Designing a minibinder for a DUF2442 domain-containing protein

The starting design is a 67-residue minibinder that lays its β-strands against a DUF2442 domain-containing protein from Oscillochloridaceae. All structures and binding effects here are computed predictions, not measurements.

Target sequence: MQLMDIVAVELIEDFRVRLTFSDHTMREVDLWPYIRRGPIFARVRDDTSFFRQIEIRDGTIAWPNGADIDPNVLYYPDLQPAGWEHDRAPAS

Starting binder: GLEYYVKPIENGVRVDVLDPDRILIPLKVDKDGIPNSSSGPALEDLPEELREEILEIVREVVREELQ

Here is the predicted structure of the unmutated complex.
Amino acid sequence: MQLMDIVAVELIEDFRVRLTFSDHTMREVDLWPYIRRGPIFARVRDDTSFFRQIEIRDGTIAWPNGADIDPNVLYYPDLQPAGWEHDRAPAS
Amino acid sequence: GLEYYVKPIENGVRVDVLDPDRILIPLKVDKDGIPNSSSGPALEDLPEELREEILEIVREVVREELQ
């Protein structure tokens, strides 16, 4: 697996952004599934001006309070962030 | 062993750990060797076996990248 960095982010509307990855791929992504949980993302969800302060930090998209999203879960559709399976019903 | 990938960053390293079920555990390890989970749950919330494997990876990364 090749690790990607995010090198550019563009705001589109609502929680949608256009991301440019280090391999020059551009993807339009809805960030809601990644920010809908967790207290660190509360302000990102609830304050539009704070959400719009999104920036590139260490190859991730990040906000001034330290919230960030790893680029590889945004780039590879079959990867799943750790903890998402914790919120699903366990397998029998 | 777990697959993992290391990338230097300004104040440490980024380590992405991929377990066999294709679950990504993104970490940042600072220059003091202290791991922090980026956008995932805290390390103490992971199953103990997985957490211990990740901490072993962090020790190796600290030795290799900060040595």

On the binder's first two strands, Tyr5 rests on the target's Met1 and Leu3, while Lys7 and Arg14 form salt bridges with its Asp5. On the third, Leu24 makes backbone hydrogen bonds with target Gln80 and Ala82, and Lys28 pairs with target Asp68.

Each candidate is built from and compared with the parent, the best design so far. Mutations are always in the binder.

1. Q: What is the call on Lys7→Met, Ile25→Thr, Pro26→Asp and Lys28→Arg: keep, cut or indifferent? A: Cut; predicted binding worsens. The candidate has no reliable pose, so explanations rest on the parent. Methionine cannot replace Lys7's salt bridge with target Asp5, and Asp26 would put a negative charge where proline meets target Asp70. Either could contribute.

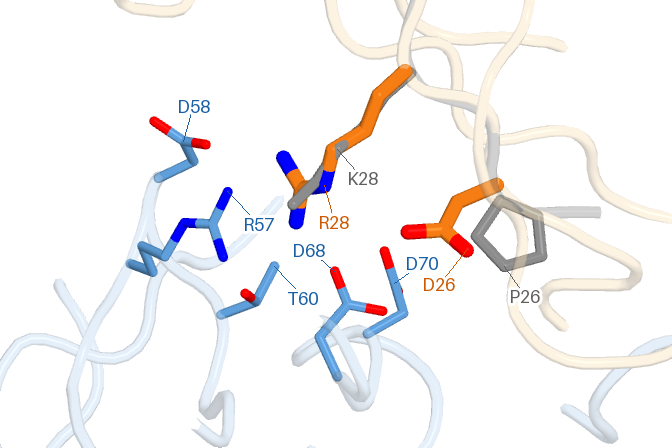
Lys28→Arg and Pro26→Asp overlaid on the parent's pose near target Asp58, Asp68 and Asp70, with old side chains gray, new ones orange and target residues blue. Only one of the repeated predictions is pictured each time, with dashes for its possible hydrogen bonds; the description keeps to bonds found in a majority of the models.

2. Q: Do Arg22→Thr, Lys28→Ile and Gly40→Ala give better affinity than the parent has? A: No, predicted affinity is poorer, and the pose is uncertain. In the parent, Arg22 pairs with target Asp78 and Lys28 with target Asp68. Removing positive charges from such an acidic surface is a plausible cause.

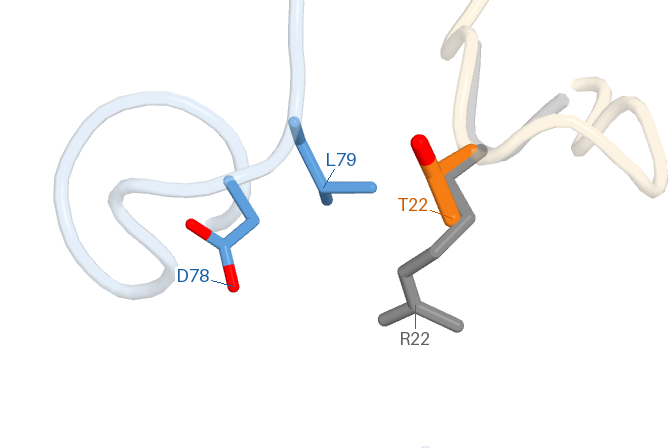
Arg22→Thr with target Asp78 and Leu79.

3. Q: Should we expect Lys7→Arg, Ile9→Met, Glu10→Asp and Leu24→Arg to boost binding? A: No, expect a decline. No dependable pose emerges. Leu24→Arg is the most drastic change, putting a charge where leucine lies against target Asp70 and the hydrophobic Val73, but its effect is not isolated.

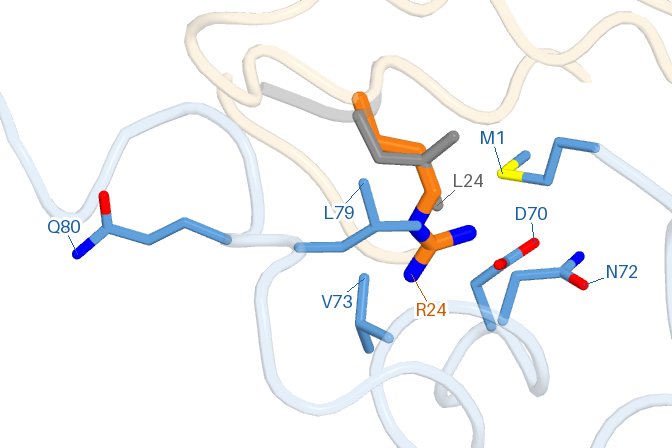
Leu24→Arg overlaid on the parent's pose near target Asp70, Val73 and Leu79.

4. Q: Keep or cut Asp16→Val, Ile23→Arg and Ser39→Asp? A: Keep; predicted binding improves, and this becomes the parent. Val16 still touches target Leu3 and gives up a hydrogen bond to target Asn72, but removes a negative charge beside target Asp70, which now pairs with binder Arg14. Arg23 gains a salt bridge to target Glu85. Unlike the loosely placed serine, Asp39 settles against target Ile69 and hydrogen-bonds to the backbone of Asp70, despite the like charge of nearby Asp68. Any of these may help offset binder Arg22's lost bridge to target Asp78.

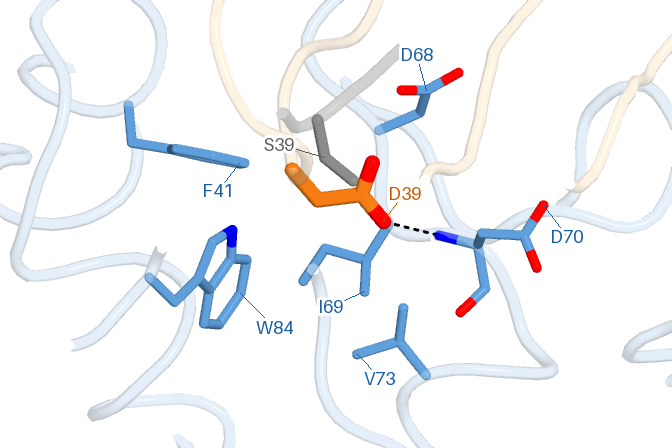
Ser39→Asp with target Asp68, Ile69 and Asp70.

5. Q: Do Tyr5→Asn and Asp39→Asn improve affinity? A: No, modelled affinity is poorer. Asn5 keeps the hydrogen bond to target Met1's backbone but no longer packs against that residue. Asn39 loses its hold on target Ile69 and the Asp70 backbone. Relieving the repulsion from target Asp68 apparently does not make up for these losses.

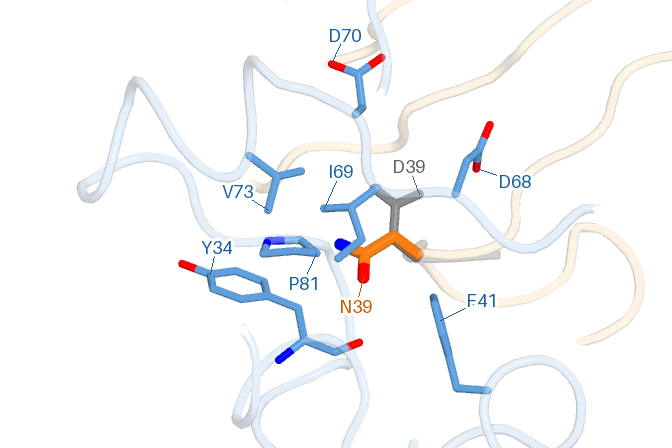
Asp39→Asn with target Asp68, Ile69 and Asp70.

6. Q: Are Glu10→Val and Ile25→Gln likely to boost binding? A: No, expect a decline. Position 10 only grazes target Asp58 either way. Gln25 has less contact with target Ala82 than isoleucine, and binder Ser38 slips off target Phe41, but these small shifts offer no firm explanation.

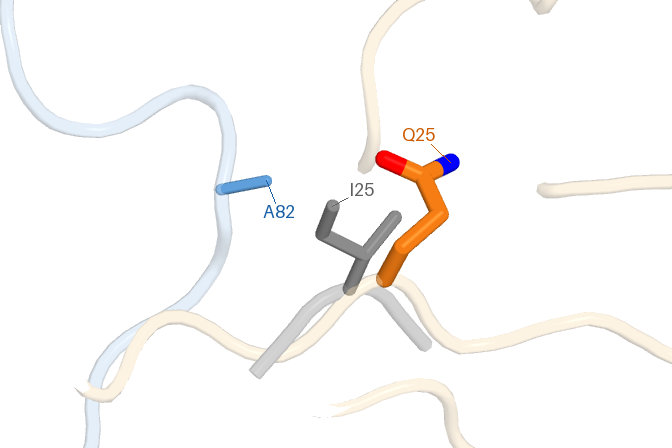
Ile25→Gln with target Ala82.

7. Q: What is the call on Lys7→Phe and Lys28→Arg? A: Cut; predicted binding worsens greatly, with no trustworthy pose. Phenylalanine cannot form Lys7's salt bridge with target Asp5. Arginine keeps its charge, but its broad tip may fit poorly where Lys28 engages target Asp58, Thr60 and Asp68. The two effects cannot be separated.

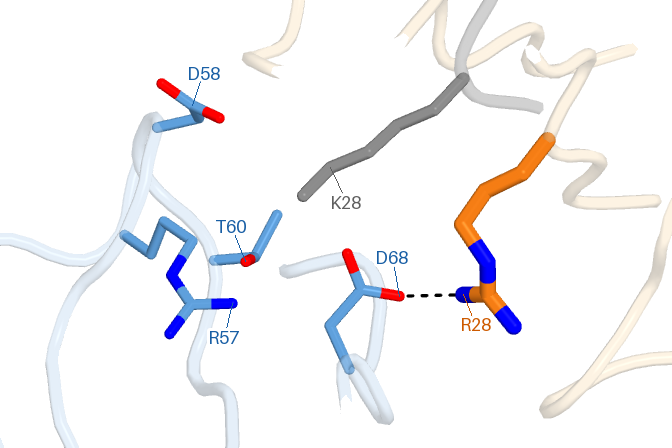
Lys28→Arg with target Asp58, Thr60 and Asp68.

8. Q: Do Tyr5→Trp and Asn36→Arg give better affinity than the parent has? A: Yes, predicted affinity is better, and both carry forward. Trp5 keeps tyrosine's contacts with target Met1 and Leu3, and its larger ring may cover them better. Position 36 has no lasting contact before or after, though added positive charge could suit this acidic face. Binder Lys28 also gains packing against target Thr60.

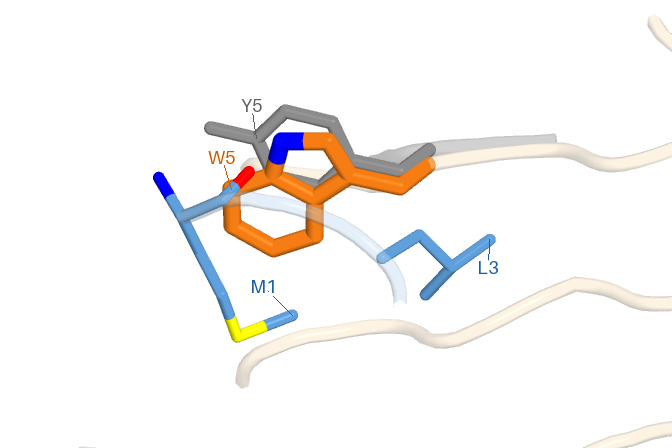
Tyr5→Trp with target Met1 and Leu3.

9. Q: Should we expect Val13→Ala and Pro41→Ile to boost binding? A: Yes, a large boost is predicted, making this the parent. Direct contacts do not explain it: position 13 stays clear of the target, and Ile41 only brushes target Ala82, against which proline packs. The binder's loop may instead be resettling. Its Ser38 sheds contacts while Asp39 gains backbone pairing with target Asp68 and packing against target Pro81. Binder Lys28 also reaches the backbone of target Arg57.

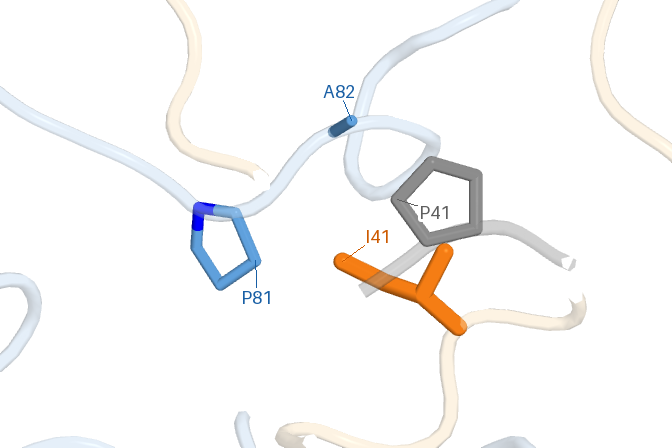
Pro41→Ile with target Pro81 and Ala82.

10. Q: Keep or cut Trp5→Tyr, Pro26→Tyr, Ser38→Asp and Asp39→Ser? A: Cut; computed binding is far worse. Tyr26 adds a hydrogen bond to target Asp68, but Asp38 replaces serine's hydrogen bond to that residue with a like charge. Ser39 loses aspartate's hold on the target, and Tyr5 no longer packs against target Met1. The losses seem to outweigh the gain.

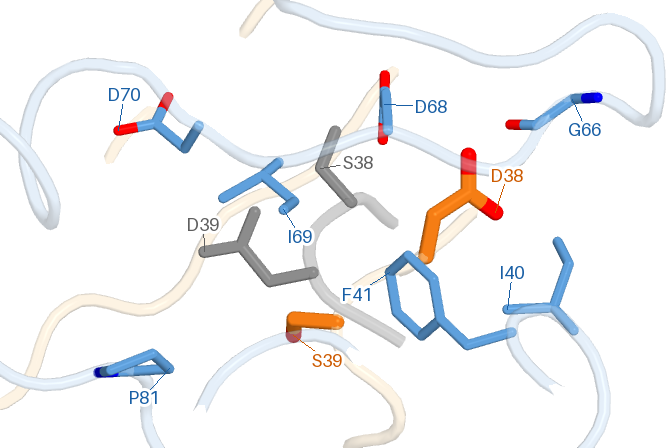
Asp39→Ser and Ser38→Asp with target Asp68, Ile69, Asp70 and Pro81.

11. Q: Do Ile9→Gly, Arg14→Gln, Ile25→Arg and Ser37→Thr improve affinity? A: No, predicted affinity is much poorer. Arg14 bridges target Asp5 and Asp70 and hydrogen-bonds to the backbone of Met4 and Asp58. Shorter, neutral glutamine manages only a hydrogen bond to Asp70, probably a major loss. Gly9 also leaves target Asp58, while Arg25 stays against target Ala82.

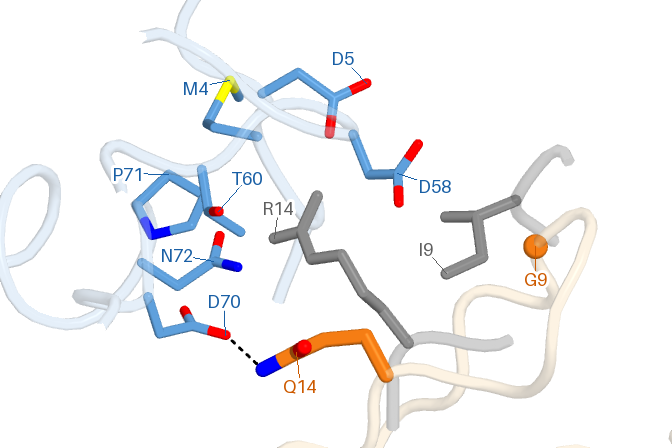
Arg14→Gln and Ile9→Gly with target Met4, Asp5, Asp58 and Asp70.

12. Q: Are Ile9→Asn, Arg14→Ala and Arg36→Lys likely to boost binding? A: No, expect a decline. Alanine forfeits Arg14's network, and Asn9 loses contact with target Asp58, although binder Asn11 now hydrogen-bonds there. Position 36 has little contact to lose. This again suggests that Arg14 matters, though position 9 changes alongside it both times.

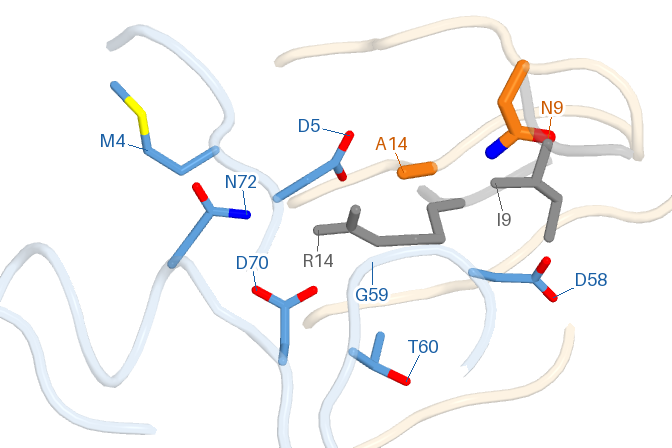
Arg14→Ala and Ile9→Asn with target Asp5, Asp58 and Asp70.

13. Q: What is the call on Trp5→Tyr, Ser38→Asp, Asp39→Ser and Glu65→Phe? A: Cut; predicted binding worsens sharply. Here Tyr5 keeps tryptophan's contacts, Ser39 retains target Ile69 and the Asp70 backbone, and Phe65 is away from the interface. As in candidate 10, however, Asp38 crowds the charge of target Asp68 and position 39 loses backbone pairing with it, which points toward the loop mutations.

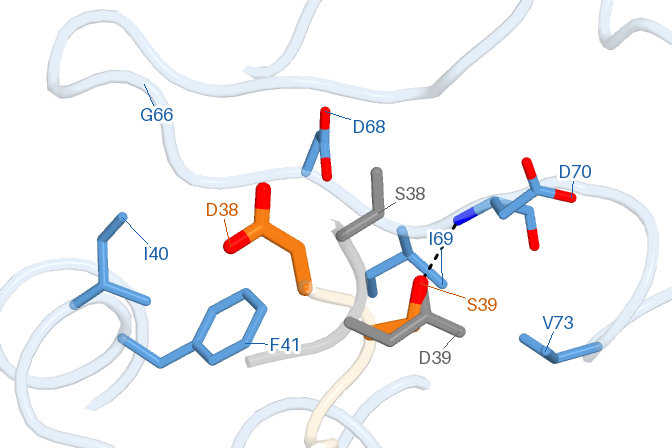
Asp39→Ser and Ser38→Asp with target Asp68, Ile69 and Asp70.

14. Q: Do Asp30→Ser and Lys31→Arg give better affinity than the parent has? A: No, predicted affinity is about equal, so the parent stays. Neither position holds onto the target before or after, which fits the flat result.

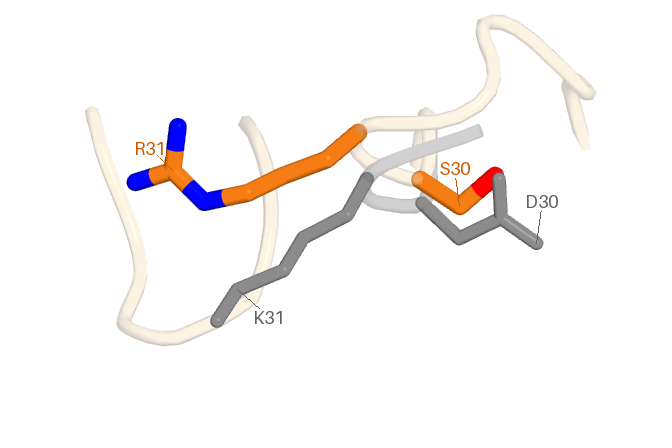
Asp30→Ser and Lys31→Arg, with no target residue near enough to draw.

15. Q: Should we expect Ile9→Lys, Arg22→Leu, Asp39→His and Ile41→Val to boost binding? A: No, expect a steep decline. Lys9 trades packing against target Asp58 for a salt bridge with target Asp5, and positions 22 and 41 have little contact either way. His39 loses aspartate's bonds and packing along target Asp68 to Asp70, perhaps because its ring fits poorly there.

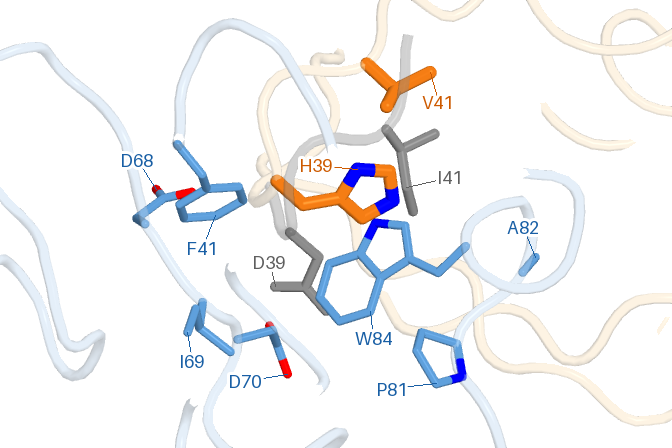
Asp39→His and Ile41→Val with target Asp68, Ile69, Asp70 and Pro81.

16. Q: Keep or cut Val6→Phe, Lys7→Gln, Ile9→Phe and Arg23→Lys? A: Cut; modelled binding is far worse. Gln7 reduces the salt bridge with target Asp5 to a hydrogen bond, Lys23 loses target Pro81, and binder Lys28 loses its bridge to target Asp58. The phenylalanines add no new partners. Weaker charge pairing may be part of the cause.

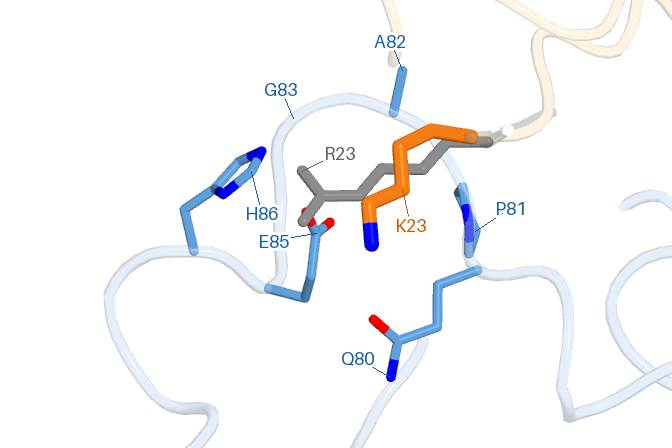
Arg23→Lys with target Pro81, Ala82 and Glu85.

17. Q: Do Pro8→Arg, Arg23→Gln, Ile25→Val and Asp30→Ser improve affinity? A: Yes, predicted affinity is better, and this becomes the parent. Gln23 keeps arginine's packing against target Pro81 and Ala82, and its amide adds a hydrogen bond to the Gly83 backbone. That is the clearest gain, though not an isolated one. Val25 eases away from target Ala82, and positions 8 and 30 make no lasting contact.

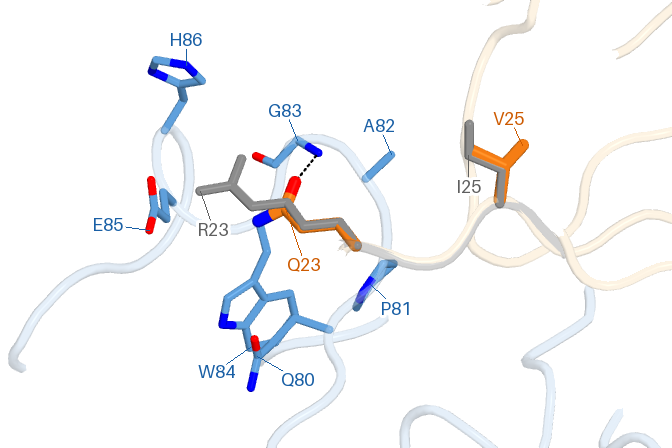
Arg23→Gln and Ile25→Val with target Pro81, Ala82 and Gly83.

18. Q: Are Gln23→Tyr and Ser38→Tyr likely to boost binding? A: No, expect a large decline. Both rings add packing, but position 23 loses its hydrogen bond to target Gly83 and position 38 its bond to target Asp68. Tyr38 also presses on target Thr60, possibly displacing binder Lys28, which loses its contacts with target Thr60 and Arg57.

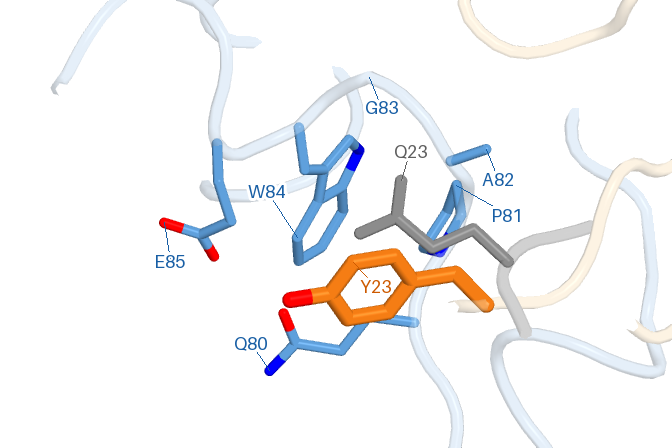
Gln23→Tyr with target Gln80, Pro81, Ala82 and Gly83.

19. Q: What is the call on Glu10→Asn and Leu24→Glu? A: Cut; predicted binding worsens greatly, and the pose is unresolved. Glu10 has no stable contact, whereas Leu24 nestles against target Asn72, Val73 and Leu79. With candidate 3, this suggests that the largely hydrophobic patch dislikes either charge.

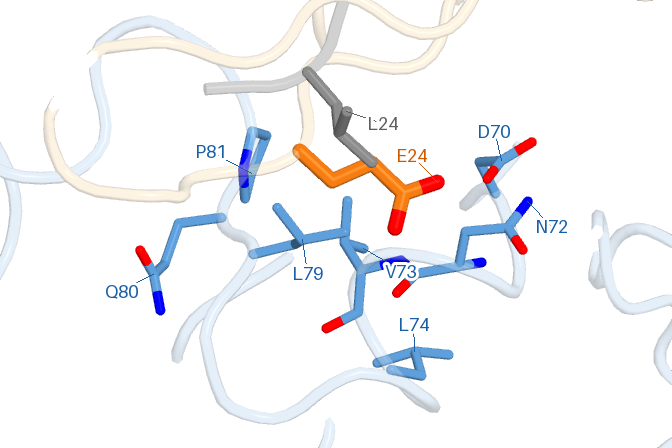
Leu24→Glu overlaid on the parent's pose near target Asn72, Val73 and Leu79.

The best design overall is candidate 17, which also carries the mutations of candidates 4, 8 and 9. It is predicted to bind far better than the starting design, with a confidently modelled interface.

Final binder: GLEYWVKRIENGARVVVLDPDRQLVPLKVSKDGIPRSSDGIALEDLPEELREEILEIVREVVREELQ

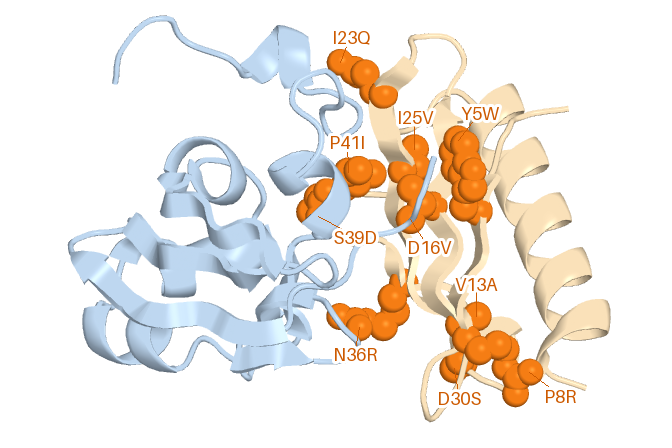
The final complex, with the target pale blue, the binder pale orange and side chains that differ from the start shown as orange spheres.

The predictions favor a binder that meets this target's acidic residues with well-placed positive charges: Lys7 at target Asp5, Arg14 between target Asp5 and Asp70, and Lys28 between target Asp58 and Asp68. They favor hydrophobic side chains alongside, with Trp5 and Val16 on the target's Met1–Leu3 patch, Ile9 against its Asp58, and Leu24 on its Val73 and Leu79. Compact polar residues complete the interface: binder Gln23 bonds to the target's Gly83 backbone, while Ser38 and Asp39 follow target Asp68 to Asp70.

The predictions disfavor neutral residues at binder positions 7 and 14, replacing Lys28 or Asp39, a charge at 24, and an acid or bulky ring at 38. Because every candidate combines mutations, these preferences are inferences from the overall pattern.